Side chains at the interface of a minibinder and a GntR family regulator

The target is a GntR family transcriptional regulator from the Terrabacteria group.

Target sequence: MQINFEDERPIFVQIADGIEDAILTGAFEESGQIPSITELSVSYKINPATALKGISILVDEGIIFKKRGVGMFVAPGAVSKLRDKRKELFFDHYIKKLIEEAKKLGITNEEILGMVERGYQE

Starting minibinder sequence: DDNLTDKQLEQVIEIAEKGLREYREENGPNTSVKDDDMQDFLVESAAYFIGTQLGYDIPEAKRIARVIVDAFVEYVAKEEGQ

Co-folded model of the target and the binder:
């Protein structure tokens, strides 16, 4: 999980996304414990208030939950929820940008479809 | 606690005060210092300072933070409940 200071999104959003990535890749298992706010703050050199904001997003979405006095945990079903969320956003975050650049370069619909097929093979 | 100087203890209290203000800015200005999530945040904030600025490992920083924050919370609760 890395913070990109050239990324224009707020740091707390980047923290939430990084934790989501760790859950999607299996680095944080469903029902498993995730690092505390202090541990996240040390690892990413961010203040605890920023880490709390990122965590709060995931708690509000039901992706993680807190056990008082124990720590924070990945909610059961979090992987499925995150996949669905990321698929809904896939067009806006990736496909739109791909098409905008393709149009600048004169890449046709047929050509872009061929490139996508090639990408899945590599 | 046993190993903190008076100045270090004062610094940790200042961090707890800052954490209280930050939490209230995000979660409501009237959030009670007795709120469980508030207290957990104060402990995490103090532990971060103790670990990074005073040279304790994270588990020990959290232990020290809990003792100091519990006292801070008790003091603030009395001041705000009077």
């Amino acid at each position: 999980m890395q913070i990109n200071f050239e990324d224009e999104r707020p740091i707390f959003v980047q923290i939430a996304d990084g934790i989501e990535d760790a859950i999607l890749t299996g680095a944080f298992e469903e029902s498993g414990q995730i690092p505390s706010i202090t541990e996240l703050s040390v690892s990413y050199k961010i203040n605890p208030a920023t880490a709390l904001k990122g965590i709060s997003i995931l708690v509000d979405e039901g992706i993680i939950f807190k056990k008082r006095g124990v720590g924070m945990f990945v909610a059961p079903g979090a992987v499925s929820k995150l996949r669905d969320k990321r698929k809904e956003l896939f067009f806006d975050h990736y496909i739109k940008k791909l098409i905008e650049e393709a149009k600048k370069l004169g890449i046709t619909n047929e050509e872009i479809l061929g490139m996508v097929e090639r990408g899945y093979q590599e | 606690d046993d190993n903190l100087t008076d100045k270090q203890l004062e610094q940790v209290i200042e961090i707890a005060e800052k954490g209280l203000r930050e939490y209230r800015e995000e979660n409501g200005p009237n959030t009670s210092v007795k709120d469980d999530d508030m207290q957990d945040f104060l402990v995490e904030s103090a532990a971060y300072f103790i670990g990074t600025q005073l040279g304790y490992d994270i588990p020990e920083a959290k232990r020290i933070a809990r003792v100091i924050v519990d006292a801070f919370v008790e003091y603030v609760a009395k001041e705000e409940g009077q």

All structures here are computed, and the effects on binding are estimates drawn from them that have not been tested by experiment.

Round 1 makes the mutation Glu44→Val in the binder's second helix, and predicted binding is sharply reduced. The glutamate rests against target Ile37 and hydrogen bonds with both the side chain and backbone of target Thr38. Valine's short, nonpolar side chain cannot form such bonds, which may be why the model finds no reliable placement for the variant. The starting sequence remains the working design.

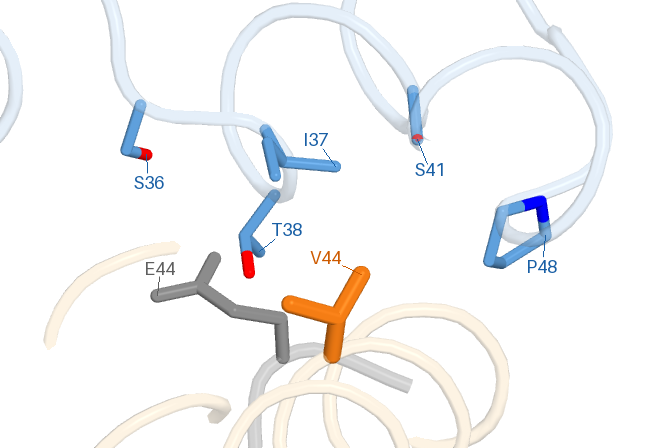
Glu44→Val near target Ser36, Ile37 and Thr38, with the old side chain in gray, the new one in orange and target residues in blue. These views use one predicted model apiece and draw its polar contacts as dashes; the discussion ignores those that don't recur across predictions.

Round 2 tries Glu26→Ile in the first helix, and the modelled interaction gets much stronger. Glu26 forms a salt bridge with target Lys53, whereas isoleucine keeps touching that lysine and also reaches target Leu52. The added nonpolar packing seems to outweigh losing both this salt bridge and the one between binder Asp37 and target Lys66. Ile26 joins the working design.

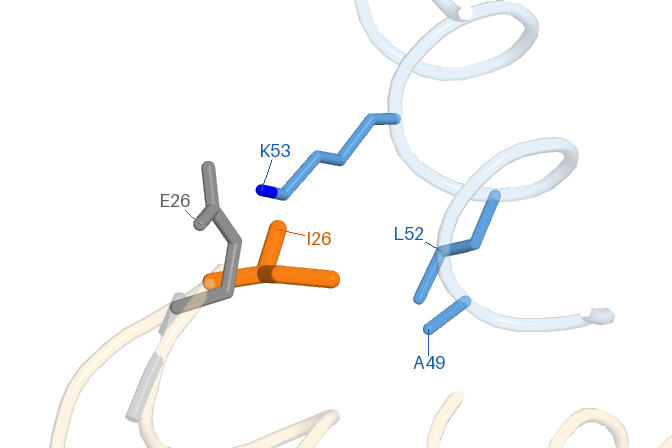
Glu26→Ile beside target Ala49, Leu52 and Lys53.

Round 3 pairs Phe41→Met with Ser45→Met in the second helix, leaving the design far less likely to bind, by the model. Phe41 ordinarily covers target Pro48, Ala49 and Leu52, while Ser45 sits against the same proline. The variant has no dependable bound structure. Losing the rigid ring or crowding the serine's space could each be responsible, and neither mutation is kept.

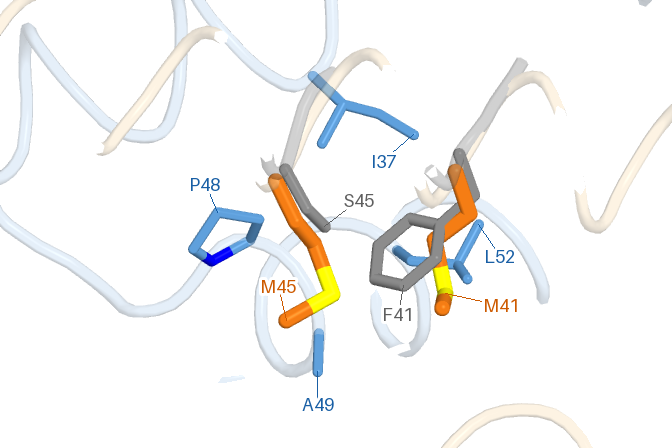
Phe41→Met and Ser45→Met with target Ile37, Pro48, Ala49 and Leu52.

In round 4, Glu44→His and Tyr48→His go into the second helix together, and expected affinity falls steeply. The pair replaces the carboxylate that hydrogen bonds to target Ser36 and Thr38, along with the tyrosine lying across target Ser41, Val42 and Pro48. Histidine may be a poor substitute in either role, but the complex is too uncertain to say which matters more. Both mutations are dropped.

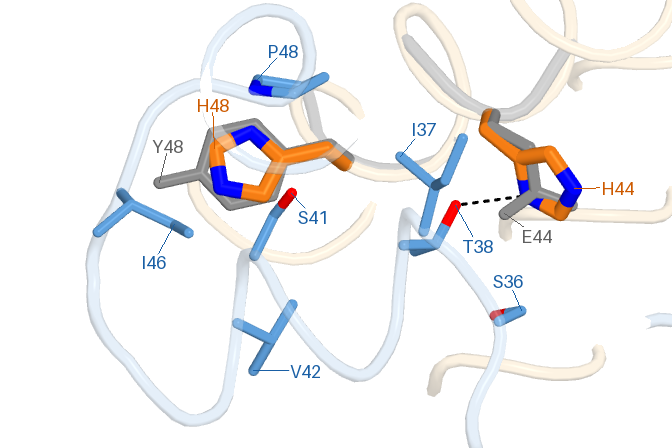
Glu44→His and Tyr48→His among target Ser36, Thr38, Ser41, Val42 and Pro48.

Round 5 enlarges a ring on the second helix with Phe41→Trp, and the modelled interaction gets much weaker. Tryptophan retains the contacts with target Pro48, Ala49 and Leu52 and adds Ile37. Binder Ile58 also reaches target Val42, but binder Ser45 comes away from Pro48. The bulkier ring may disturb the close fit around that proline, so touching more of the target need not help. Phe41 stays.

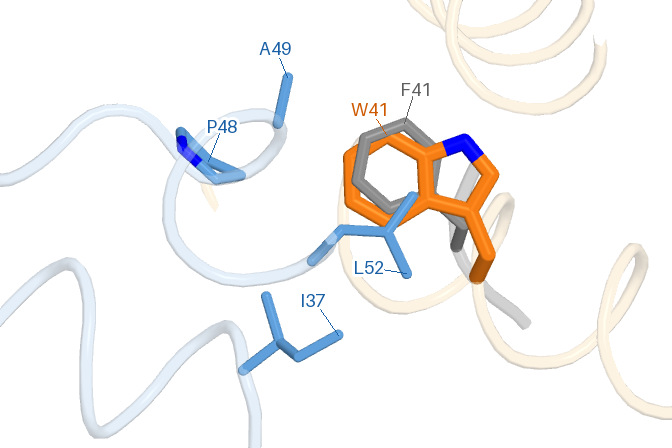
Phe41→Trp next to target Ile37, Pro48, Ala49 and Leu52.

Round 6 combines Tyr48→Thr in the second helix with Lys62→His in the third, and predicted binding is reduced. Threonine still meets target Ser41 and Pro48 but misses Val42. His62 leans on target Thr38 in place of the lysine's hydrogen bond to target Ser36, and binder Glu44 loses its bond to that serine too. New salt bridges from binder Asp37 and Asp40 to target Lys66 apparently do not compensate, and the pair is set aside.

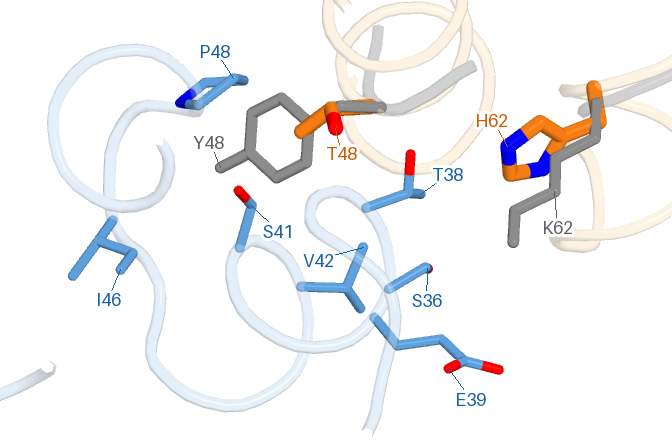
Tyr48→Thr and Lys62→His with target Ser36, Thr38, Ser41, Val42 and Pro48.

Round 7 brings Ile26→Glu in the first helix and Ser45→Thr in the second, which together are expected to reduce affinity greatly. Glu26 regains its salt bridge to target Lys53 but gives up the packing on Leu52, and Thr45 only grazes target Pro48. Binder Glu22 also loses touch with target Ala49. Undoing round 2 could explain the drop by itself, so the threonine's share is unclear. The working design keeps Ile26 and Ser45.

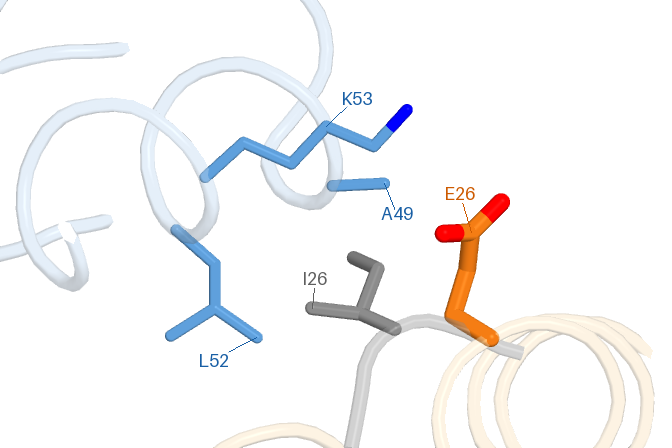
Ile26→Glu beside target Ala49, Leu52 and Lys53.

Round 8 places Ile58→Lys in the third helix, and the model rates binding as far less likely. Isoleucine lies against target Glu39. A lysine might in principle pair with that acid, yet no convincing complex emerges. Perhaps compact nonpolar bulk matters more than charge here, either at the interface or within the binder's own fold. Ile58 is retained.

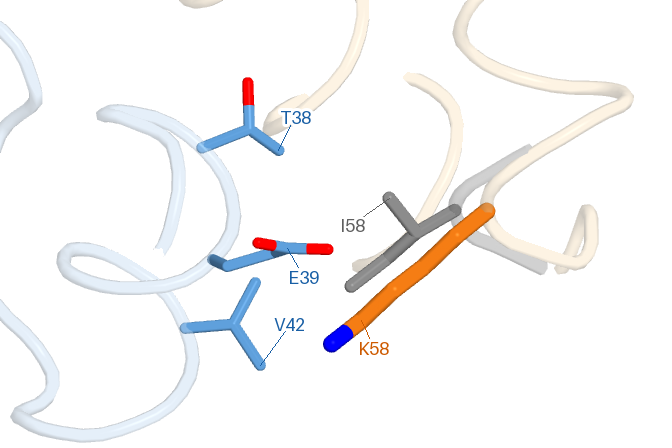
Ile58→Lys, with the variant laid onto the earlier design's pose, near target Thr38, Glu39 and Val42.

Round 9 joins Glu22→Ile in the first helix to Tyr48→Gln in the second, and predicted binding drops a long way. In the working design, Glu22 touches target Ala49 and Tyr48 spans target Ser41, Val42 and Pro48. The variant cannot be placed with any certainty. Glutamine lacks the tyrosine's broad, flat face, though this round cannot divide the blame, and both mutations are discarded.

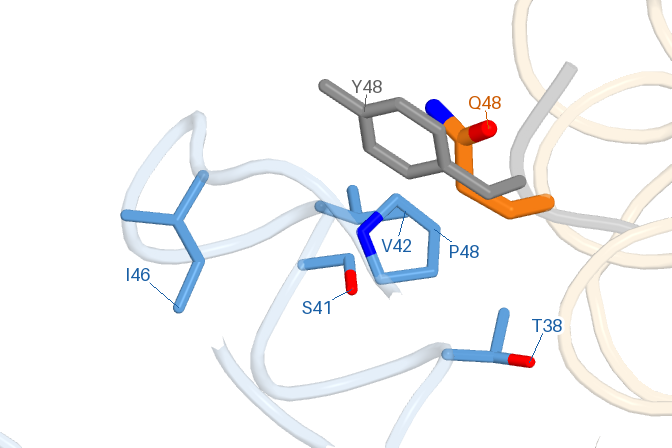
Tyr48→Gln near target Ser41, Val42, Ile46 and Pro48.

Round 10 takes Glu22→Ile alone, and the modelled interaction is much weaker. Isoleucine touches target Ala49 just as glutamate does, so the contacts do not explain the loss. The result does show that round 9 is no clear verdict on glutamine at position 48, since its partner mutation is costly by itself. Glu22 remains.

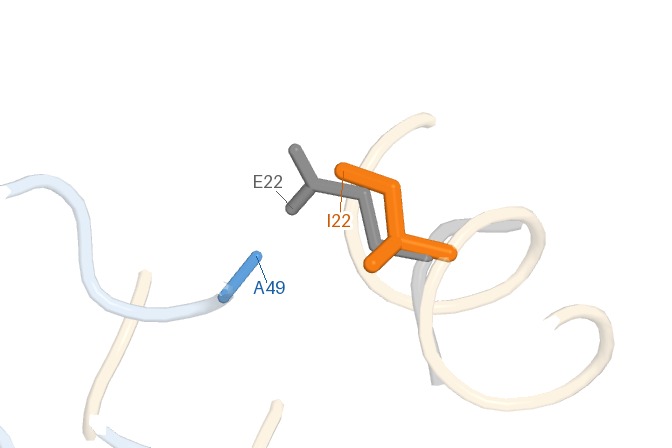
Glu22→Ile next to target Ala49.

In round 11, the second helix receives Phe41→Leu and Ser45→Thr, and expected affinity is greatly reduced. Both original residues meet target Pro48, with the phenylalanine extending to Ala49 and Leu52, and the variant has no trustworthy binding arrangement. Leucine preserves nonpolar character and threonine preserves a hydroxyl, which suggests that shape matters at one or both positions. Neither is carried forward.

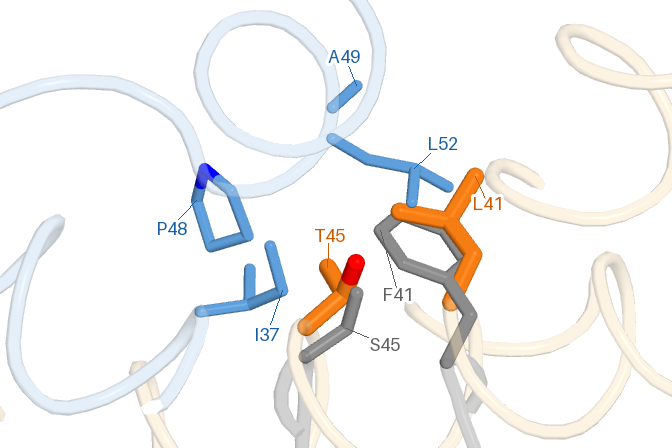
Phe41→Leu and Ser45→Thr with target Ile37, Pro48, Ala49 and Leu52.

Round 12 makes Asp2→Val in a loop near the binder's N terminus and Asn27→Phe in the first helix, and predicted binding is improved. Asn27 only brushes target Leu52, while phenylalanine settles against both Leu52 and Ser56, extending the nonpolar surface beside binder Ile26. Position 2 has no lasting target contact before or after. The ring is therefore the likelier contributor, although no variant separates the two. Both enter the working design.

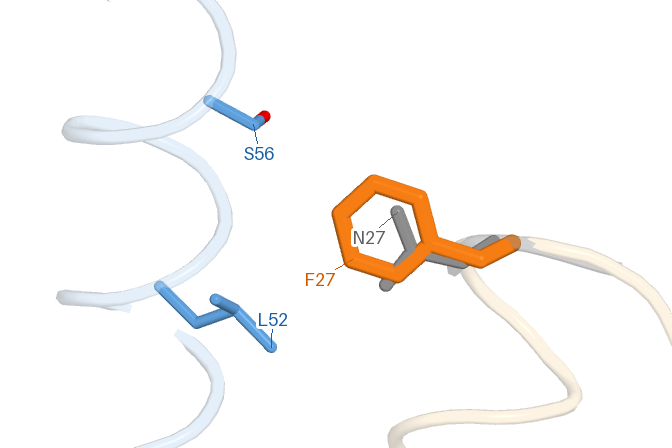
Asn27→Phe beside target Leu52 and Ser56.

Round 13 changes neighbors in the second helix, Asp40→Asn and Phe41→Pro, and the design is much less likely to bind, by the model. Asp40 has no consistent hold on the target, but Phe41 covers target Pro48, Ala49 and Leu52. Proline removes that ring and tends to break helices, a plausible though untested reason why no well-defined complex appears. The working design is unchanged.

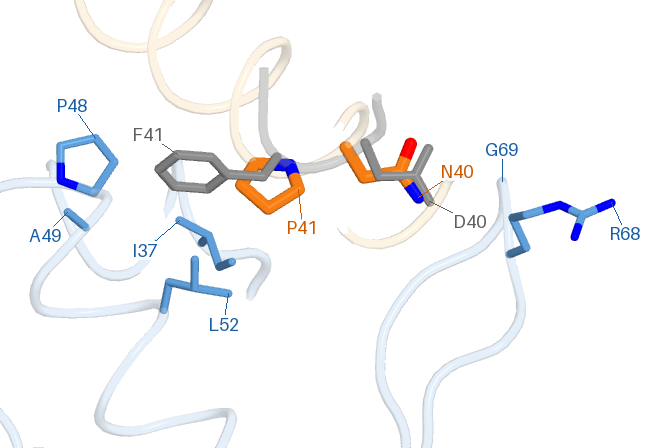
Asp40→Asn and Phe41→Pro, with the variant laid onto the earlier design's pose, near target Pro48, Ala49, Leu52 and Arg68.

With Glu44→Leu in the second helix, round 14 makes the modelled interaction far weaker. The glutamate's hydrogen bonds to target Ser36, Ile37 and Thr38 give way to leucine packing against Thr38, Val42 and Pro48. The binder shifts as well, moving its Tyr23 from target Leu52 to Lys66. Together with the valine and histidine variants, this suggests that the carboxylate holds the binder in position. Glu44 stays.

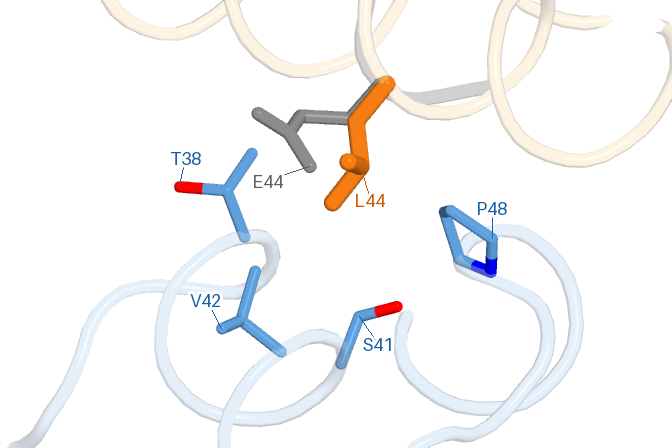
Glu44→Leu, with the old binder laid onto the new pose, near target Thr38, Ser41, Val42 and Pro48.

Round 15 tests Glu22→Gln in the first helix with Tyr48→Trp in the second, and predicted binding is essentially unchanged. The binder nevertheless moves. Tryptophan leaves target Ser41 and Val42 for Lys45, Ile46 and Asn47 while keeping Pro48, and Gln22 only skims target Ala49 and Leu52. Binder Tyr23 and Phe27 come off Leu52, as Tyr23 finds target Lys66 and binder Ile26 finds target Ser56 and Val59. Gains and losses seem to cancel, and the pair is not adopted.

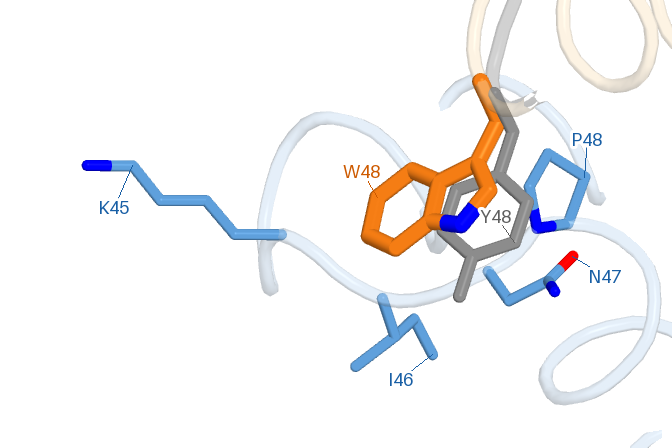
Tyr48→Trp, with the old binder laid onto the new pose, near target Lys45, Ile46, Asn47 and Pro48.

Round 16 introduces Gly51→Val in the second helix, a mutation expected to enhance affinity. Glycine makes no regular contact with the target, whereas valine lightly touches target Val42, and binder Ile58 gains a contact with target Thr38. So faint a touch may not be the whole explanation, and replacing a flexible glycine could also steady the helix and its neighbors. Val51 is kept.

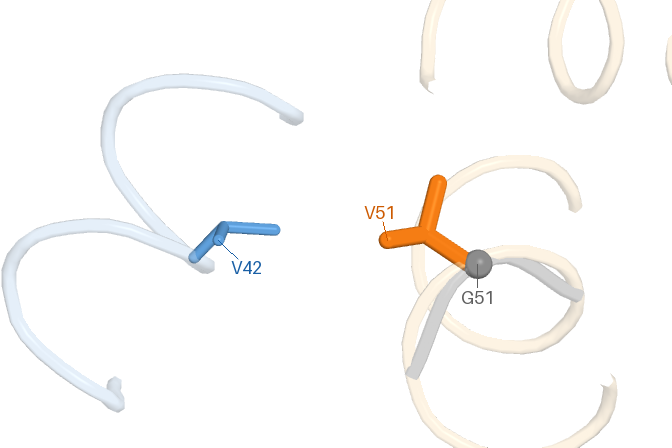
Gly51→Val next to target Val42.

The best design of the series carries Asp2→Val, Glu26→Ile, Asn27→Phe and Gly51→Val. Its interface is modelled with confidence, and its predicted binding is greatly improved over the start.

Final sequence: DVNLTDKQLEQVIEIAEKGLREYREIFGPNTSVKDDDMQDFLVESAAYFIVTQLGYDIPEAKRIARVIVDAFVEYVAKEEGQ

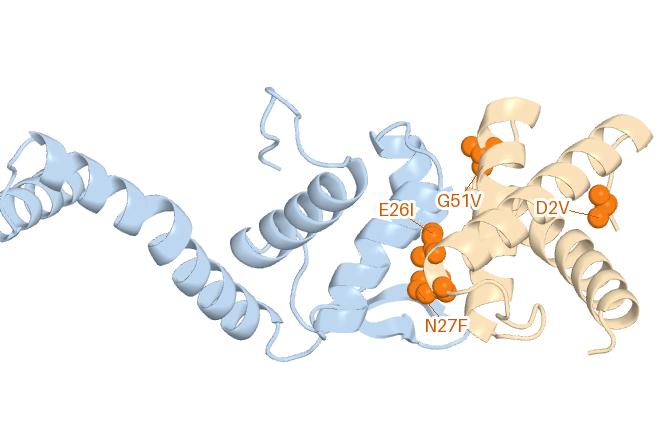
The whole final complex, with the target in pale blue, the binder in pale orange and the side chains that differ from the start as orange spheres.

For this target, the predictions favor a binder anchored by its second helix. That means glutamate at 44 to hydrogen bond with target Ser36 and Thr38, and phenylalanine at 41 over target Pro48, Ala49 and Leu52. A small serine at 45 and a large aromatic at 48 also appear to suit the surface around Pro48, though both positions are only ever changed alongside others. Valine is preferred to glycine at 51, near target Val42.

On the first helix, the predictions favor nonpolar packing around target Leu52, with isoleucine at 26 and probably phenylalanine at 27 joining binder Tyr23. Position 22, by contrast, does better with glutamate than isoleucine. On the third helix, Ile58 lies against target Thr38 and Glu39, and Lys62 hydrogen bonds to target Ser36. Binder Asp36 and Asp37 pair with target Arg68 and Lys66 respectively, although no mutation tests their worth.

The changes to avoid, by the model, are nonpolar replacements for binder Glu44, a bulkier ring or probably a nonaromatic residue at 41, lysine at 58, and trading the packing at 26 for a salt bridge.